Scientist: The target is a vWA domain-containing protein from Streptosporangiaceae, with this sequence: MTTARRQHFAIVLDRSGSMSQVKRATERGLHAFLTEQRVAAPSATMSLYQFDDDIETVYENESLFARSYFELRPRGATALWDAIGFTVTRVRRHIASLDKADRPEQVVVTILTDGHENASTKFTLEEIKELIAKRSRPTNAQGKPKRTTWRFVFLGASSDTLQVATDLGIDPATTLHYDTDRTEESLTAASRMVTRGTRTGSFGFTDHERTITRH

The starting minibinder is: MKNFNFDESDREFLRMFLQFIANDYGEGSEGEISDEIYEKELNEYVKFVSEEEIEEDREEFEKYLRARR

Predicted complex (target, then binder):
Amino acid sequence: MTTARRQHFAIVLDRSGSMSQVKRATERGLHAFLTEQRVAAPSATMSLYQFDDDIETVYENESLFARSYFELRPRGATALWDAIGFTVTRVRRHIASLDKADRPEQVVVTILTDGHENASTKFTLEEIKELIAKRSRPTNAQGKPKRTTWRFVFLGASSDTLQVATDLGIDPATTLHYDTDRTEESLTAASRMVTRGTRTGSFGFTDHERTITRH
Amino acid sequence: MKNFNFDESDREFLRMFLQFIANDYGEGSEGEISDEIYEKELNEYVKFVSEEEIEEDREEFEKYLRARR
Repeated sequence: MTTARRQHFAIVLDRSGSMSQVKRATERGLHAFLTEQRVAAPSATMSLYQFDDDIETVYENESLFARSYFELRPRGATALWDAIGFTVTRVRRHIASLDKADRPEQVVVTILTDGHENASTKFTLEEIKELIAKRSRPTNAQGKPKRTTWRFVFLGASSDTLQVATDLGIDPATTLHYDTDRTEESLTAASRMVTRGTRTGSFGFTDHERTITRH
Repeated sequence: MKNFNFDESDREFLRMFLQFIANDYGEGSEGEISDEIYEKELNEYVKFVSEEEIEEDREEFEKYLRARR
């Protein structure tokens, strides 16, 4: 059975100073994510955004085969709400510029952070929760089924990760609390979960995936 | 907060463009969005979109509209 969905992967990557302890693991995990999706979703495109107290575009809307290297350079604080809002805005604008045949059928926004929001200036928590809810709905503003579905995957290293994801309105099934020394595994688990969810229509981390990303 | 001084041409463009986006890029929906929905879309859009980027979006949207003729 082929359900060759056109997909867009948007990675929202925390680069705050605490990420220095996991620089290599993060780089390896992102490479592994990319490598798996080249096989599982070869027609997909990817955008990579990194954030501290500011948001930087590493690349946007590129073929999975266009880039093979990314270097994490940790610094700064954590503008988590703004990073999500920026990413959603950039992806929506890009889709608006595409011919119908080129539009993704699925957007997966994967957020990886080892810290807490402490630097956003453009979105409040309530505003970003509403934005996430709107993107996650299966219907458009007129109540009709969307052609492009949106999924949010939250990979957090803090003990309150599940509460943070709940406050954002992100599905607990696609929320993963990982230990920082398992950062590479968290990105690998996210890739496998997305591949399985795309195939089956059911997105969520397995118990095994949750076990191997914790001590 | 950024305040944009939109002329009538800008307001007409933004209304059409944000309606297009809110209606799933013209898929399966033809109706006008309410003023409430429009204002929410505009508020989100202007948080990260500069005046220069608005013009880029206008050019791309006008190209899309011409291609449908």

All structures and binding outcomes here are computed predictions, not measurements.

The first candidate makes Y25D and E53I in the binder. Y25, in a loop, rests against target I95, A96 and R103 and hydrogen-bonds to R103 and the backbone of R92. Binder E53, in helix 3, forms salt bridges with target R90 and R93. Do the mutations help or hurt?

Colleague: They are predicted to hurt badly, and no reliable binding arrangement emerges. Losing both an aromatic ring and an acid that pairs with arginines could explain it, but their effects can't be separated.

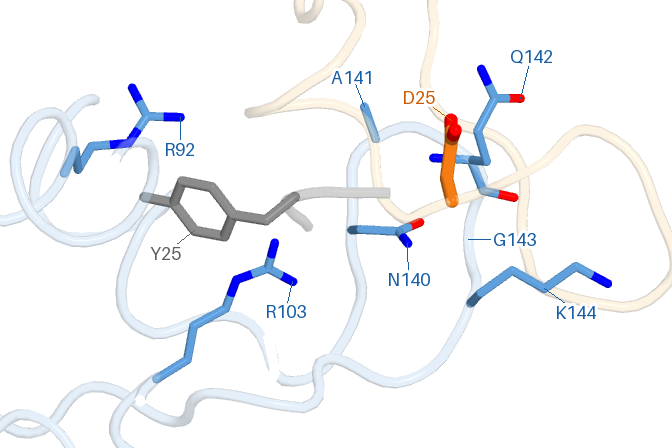
Y25D is overlaid on the starting pose, with the old side chain gray, the new one orange, and target residues including R92, R103 and Q142 blue. Dashes in these pictures mark polar contacts in a single prediction; the text counts only contacts that most of the models share.

Scientist: The binder's loop residue G31 hydrogen-bonds through its backbone to target Q142. Does G31E weaken or strengthen binding?

Colleague: It weakens predicted binding. E31 keeps that bond, and binder I21 and N23 gain backbone hydrogen bonds to target R92 and N140, respectively. However, binder F17, F20 and I21 lose their packing against target A96. Replacing a flexible glycine may reshape the loop and shift helix 1.

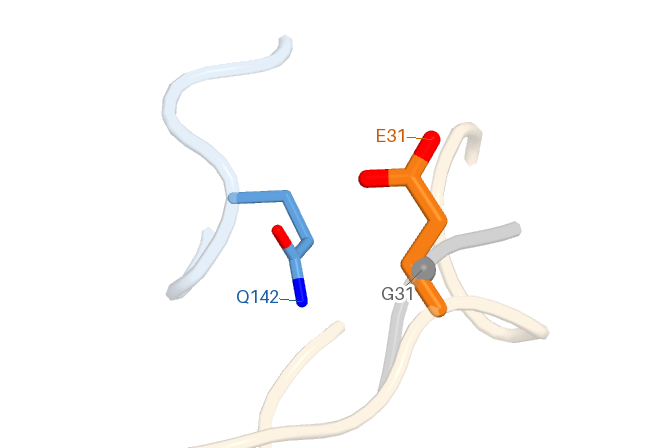
G31E is shown with target Q142.

Scientist: Back to binder Y25, against target I95, A96 and R103, and binder E53, paired with target R90 and R93. Do Y25F and E53W strengthen the binder's hold?

Colleague: No, predicted binding gets far weaker, with no convincing placement on the target. Phenylalanine keeps the ring but lacks the hydroxyl that bonds to the backbone of target R92, while tryptophan swaps charge for bulk. Either could be responsible. The starting design remains the reference.

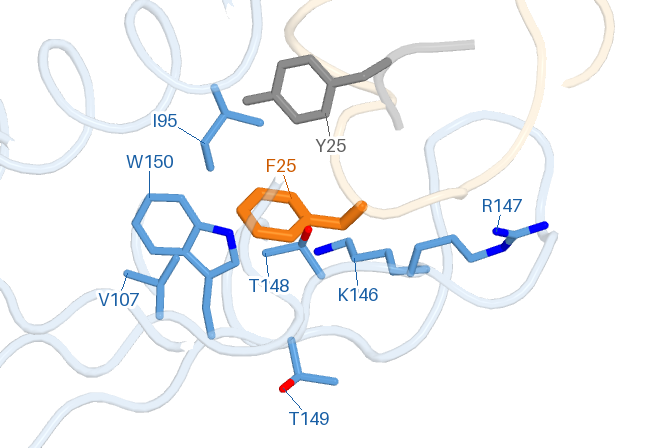
Y25F is overlaid on the starting pose, near target I95, R147 and W150.

Scientist: Binder E12, in helix 1, has no lasting contact with the target. Is binding gained or reduced with E12R?

Colleague: Gained, in the prediction, so this candidate becomes the reference. R12 has no stable partner on the target either, and the contacts don't explain why reversing the charge helps.

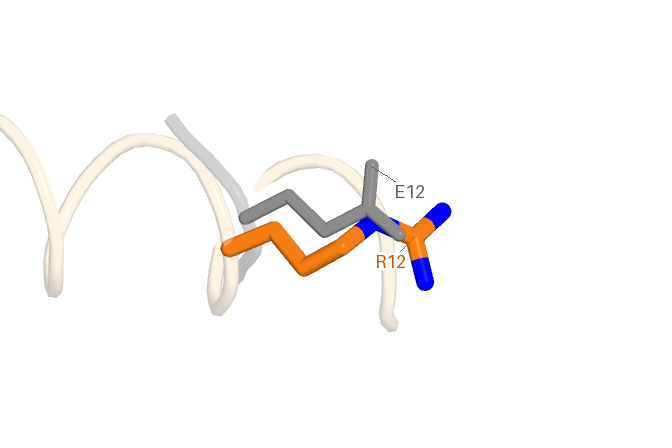
E12R is shown, with no target residue near enough to draw.

Scientist: Binder A22, in helix 1, shares a backbone-to-backbone hydrogen bond with target A141, and the binder's loop residue G28 just grazes target K144. What is the expected outcome of A22L with G28D?

Colleague: Probably much diminished binding. The candidate finds no well-defined position on the target. Leucine may crowd a spot where the backbones meet, or aspartate may restrict a loop that needs glycine's freedom.

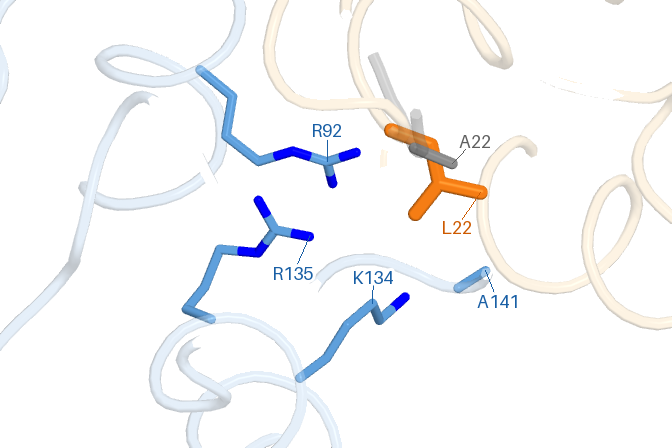
A22L is shown among target R92, K134, R135 and A141.

Scientist: Binder N23, in helix 1, lies against target Q142 and hydrogen-bonds to it. Would N23D tighten or loosen the grip?

Colleague: It is predicted to loosen it greatly, leaving the bound arrangement uncertain. Aspartate is nearly the same shape as asparagine, but its side chain is negative and cannot donate a hydrogen bond. That suggests this site needs the neutral amide.

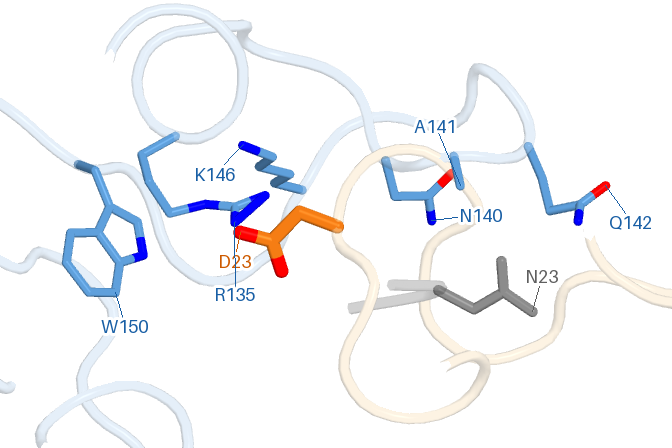
N23D is overlaid on the reference pose, near target N140, A141 and Q142.

Scientist: G31E comes up again, now in the binder carrying R12, where the glycine backbone still bonds to target Q142. Does it help or hurt here?

Colleague: It hurts predicted binding severely. E31 makes no lasting contact, binder N23 loses its hydrogen bond and packing with target Q142, and binder D24 leaves target N140. A new salt bridge from binder E44 to target R92 apparently can't compensate. Both G31E candidates lose contacts elsewhere, which fits a role for glycine in shaping the loop.

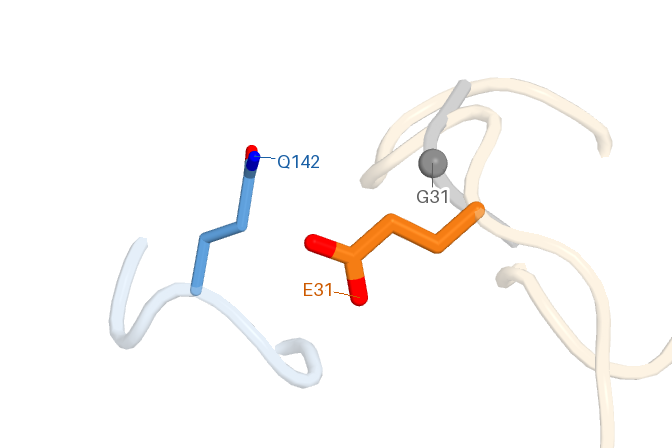
G31E is shown beside target Q142.

Scientist: Next are E27D, V49T and E62D. The binder's loop residue E27 touches target K100 and R147 and forms salt bridges with K100 and R103. Binder V49, in another loop, leans on target R93, and binder E62, in helix 3, has no regular partner. Do these weaken or strengthen binding?

Colleague: They strengthen it in the model, and all three join the reference. T49, similar in shape to valine, still lies against target R93. Binder D27 and D62 make no persistent contacts, and binder D24 and S29 lose their packing with target N140 and Q142, respectively. The E27 salt bridges seem dispensable, but the contacts don't account for the gain, and no single mutation can take the credit.

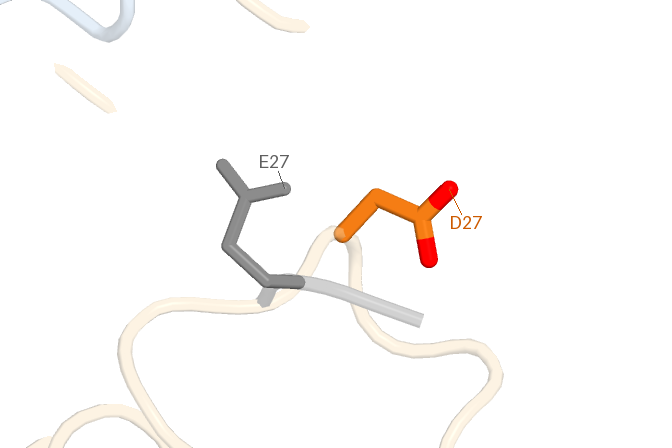
E27D is shown with the designs superimposed and no target residue close enough to draw.

Scientist: Binder N23 now bonds through its backbone to target N140, besides holding Q142. Binder E44, in helix 2, forms a salt bridge with target K134. Do N23L and E44D strengthen the hold?

Colleague: No, computed binding gets far weaker, and no dependable complex emerges. Leucine lacks the amide, so this is consistent with N23D, although the shorter acid at position 44 might also struggle to reach target K134.

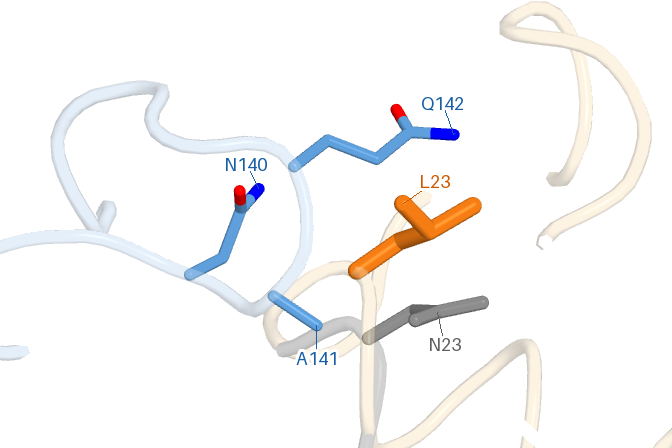
N23L is shown with target N140, A141 and Q142.

Scientist: Binder I21, in helix 1, sits against target R92 and A96, while binder K40, in helix 2, has no consistent contact in the reference. Is binding gained or reduced with I21M and K40G?

Colleague: Predicted binding is gained, and both mutations carry forward. M21 keeps the packing and adds a backbone hydrogen bond to target R92, while G40 only brushes target K134. Binder E41 gains a salt bridge with that lysine, and binder E44 and F48 now meet target L131 and I55, respectively. Flexible methionine may fit better, or removing the binder's lysine may let helix 2 settle beside a positive surface. Neither mutation is tested alone.

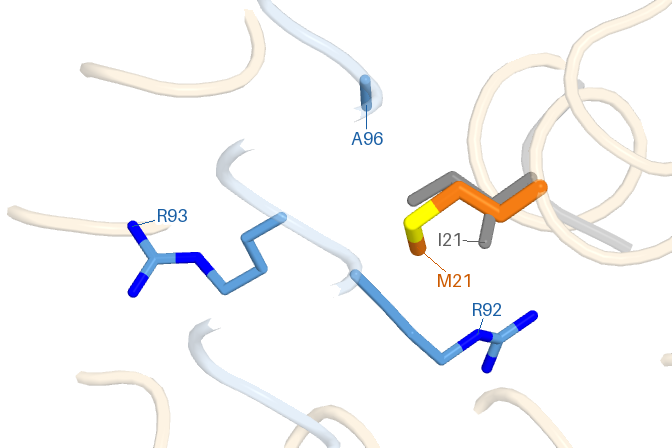
I21M is shown with target R92, R93 and A96.

Scientist: Binder N23 still hydrogen-bonds to target N140 and Q142. What is the expected outcome of N23V?

Colleague: Probably greatly diminished binding. Valine keeps the backbone bond to target N140 and still touches Q142, but the hydrogen bond to Q142 is gone. Binder D24 and E32 also lose backbone bonds to target R147 and Q142, respectively. Farther off, binder E44 gains salt bridges with target R92 and R135, and binder F48 trades target I55 for T89. Taken with the aspartate and leucine candidates, this suggests the amide helps organize the neighboring hydrogen bonds.

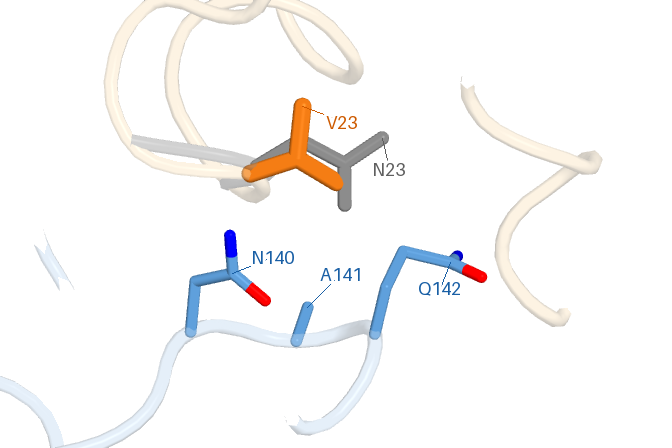
N23V is shown with target N140, A141 and Q142.

Scientist: The binder's loop residue E30 skims target Q142 and R147, and binder E60, in helix 3, rests on target S97. Would E30D and E60K tighten or loosen the grip?

Colleague: Neither, likely: predicted binding is about the same, so the reference stays. D30 forms a salt bridge with target K144, but K60 hardly reaches target S97, and binder Y25 and G31 lose backbone bonds to target R147 and Q142, respectively. The gain and losses may cancel.

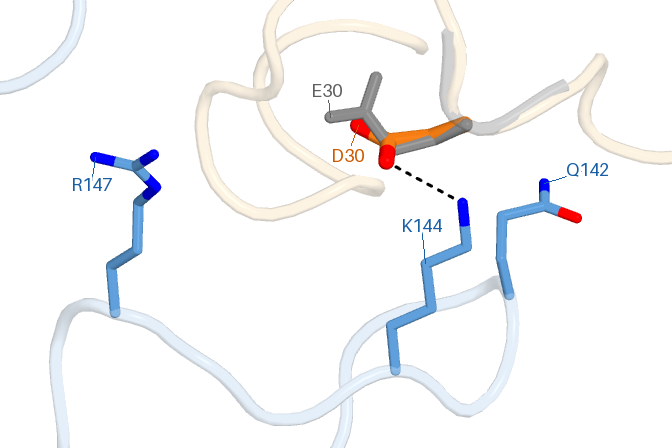
E30D is shown with target Q142, K144 and R147.

Scientist: Binder N43, in helix 2, makes only glancing contact with target E127. Does N43D help or hurt?

Colleague: Neither, by the prediction, and it isn't kept. The aspartate puts a negative charge near that glutamate, but perhaps the position is peripheral enough for water to screen the repulsion.

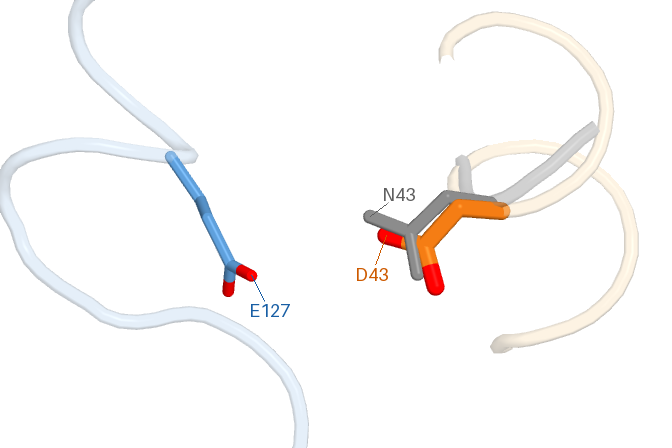
N43D is shown beside target E127.

Scientist: Now take G26R, F48P and D57E. The binder's loop residue G26 lightly touches target R147. Binder F48, in helix 2, nestles among target I55, D82, G85, F86, K122 and F123, and binder D57, in helix 3, forms a salt bridge with target R93. Do these strengthen the hold?

Colleague: No, binding is predicted to be far weaker, with no clear docking position. Proline is a plausible cause, since it removes a well-packed ring and tends to disrupt helices, but the other mutations could contribute.

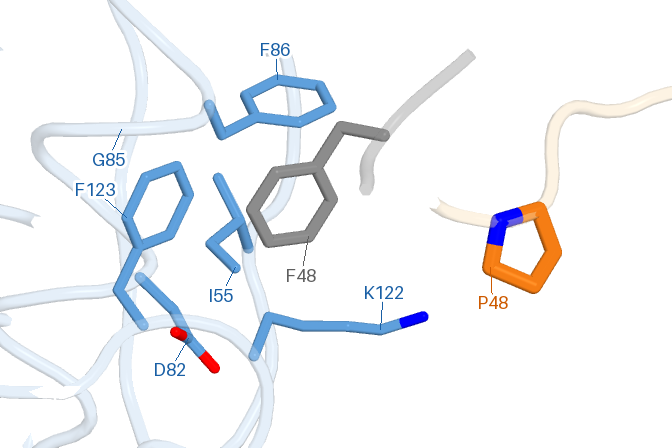
F48P is overlaid on the reference pose, among target I55, D82, G85, F86, K122 and F123.

Scientist: In the binder's helix 2, E41 forms salt bridges with target R92 and K134. Binder K47 pairs with target E127, lies along K122 and F123, and hydrogen-bonds with K122. Binder D57 pairs with target R93. Is binding gained or reduced with E41L, K47A and D57E?

Colleague: Sharply reduced in the prediction, and the binder can't be placed reliably. Removing the charged side chains from helix 2 may be the reason. However, D57E appears in both this candidate and the previous one, so the longer acid can't be assumed harmless.

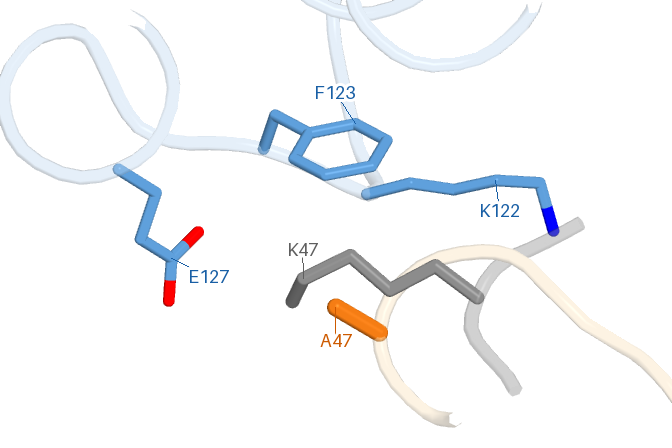
K47A is shown with target K122, F123 and E127.

Scientist: Which design is best overall?

Colleague: The reference carrying E12R, I21M, E27D, K40G, V49T and E62D. It is predicted to bind far better than the start, with a confidently modelled interface. Its sequence is: MKNFNFDESDRRFLRMFLQFMANDYGDGSEGEISDEIYEGELNEYVKFTSEEEIEEDREEFDKYLRARR

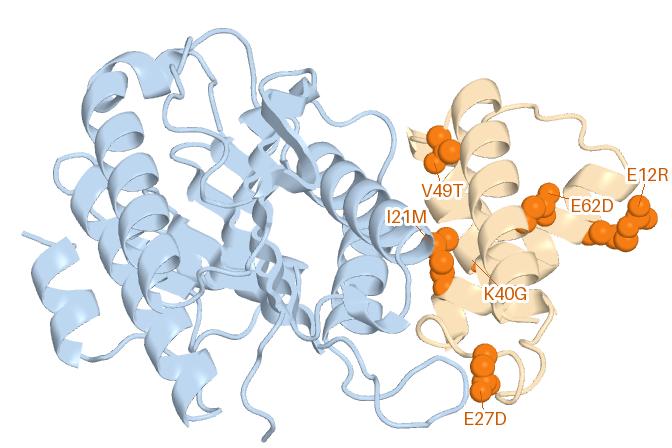
The whole final complex shows the target in pale blue and the binder in pale orange, with side chains that differ from the start as orange spheres.

Scientist: What does this target want from a binder?

Colleague: The predictions favor hydrophobic packing in two areas: binder F17, F20, M21 and Y25 around target A96, and the binder's aromatic F48 beside target F86 and F123. Along the target loop from N140 to T148, they favor hydrogen bonds from binder residues 22 to 25, 31 and 32. Asparagine at 23 and glycine at 31 have the clearest support, because single mutations at either weaken predicted binding.

The favored design also matches charges, with binder E41 and E44 facing target R92 and K134, binder E53 and D57 facing target R90 and R93, and binder K47 facing target E127. Those positions, like binder Y25 and F48, change only in combinations, so their individual importance is less certain.

The predictions argue against replacing the binder's N23 amide, putting glutamate at 31, or stripping away its aromatic and charged anchors. They leave more freedom at binder positions with little direct contact, such as 12, 30, 40, 43 and 62.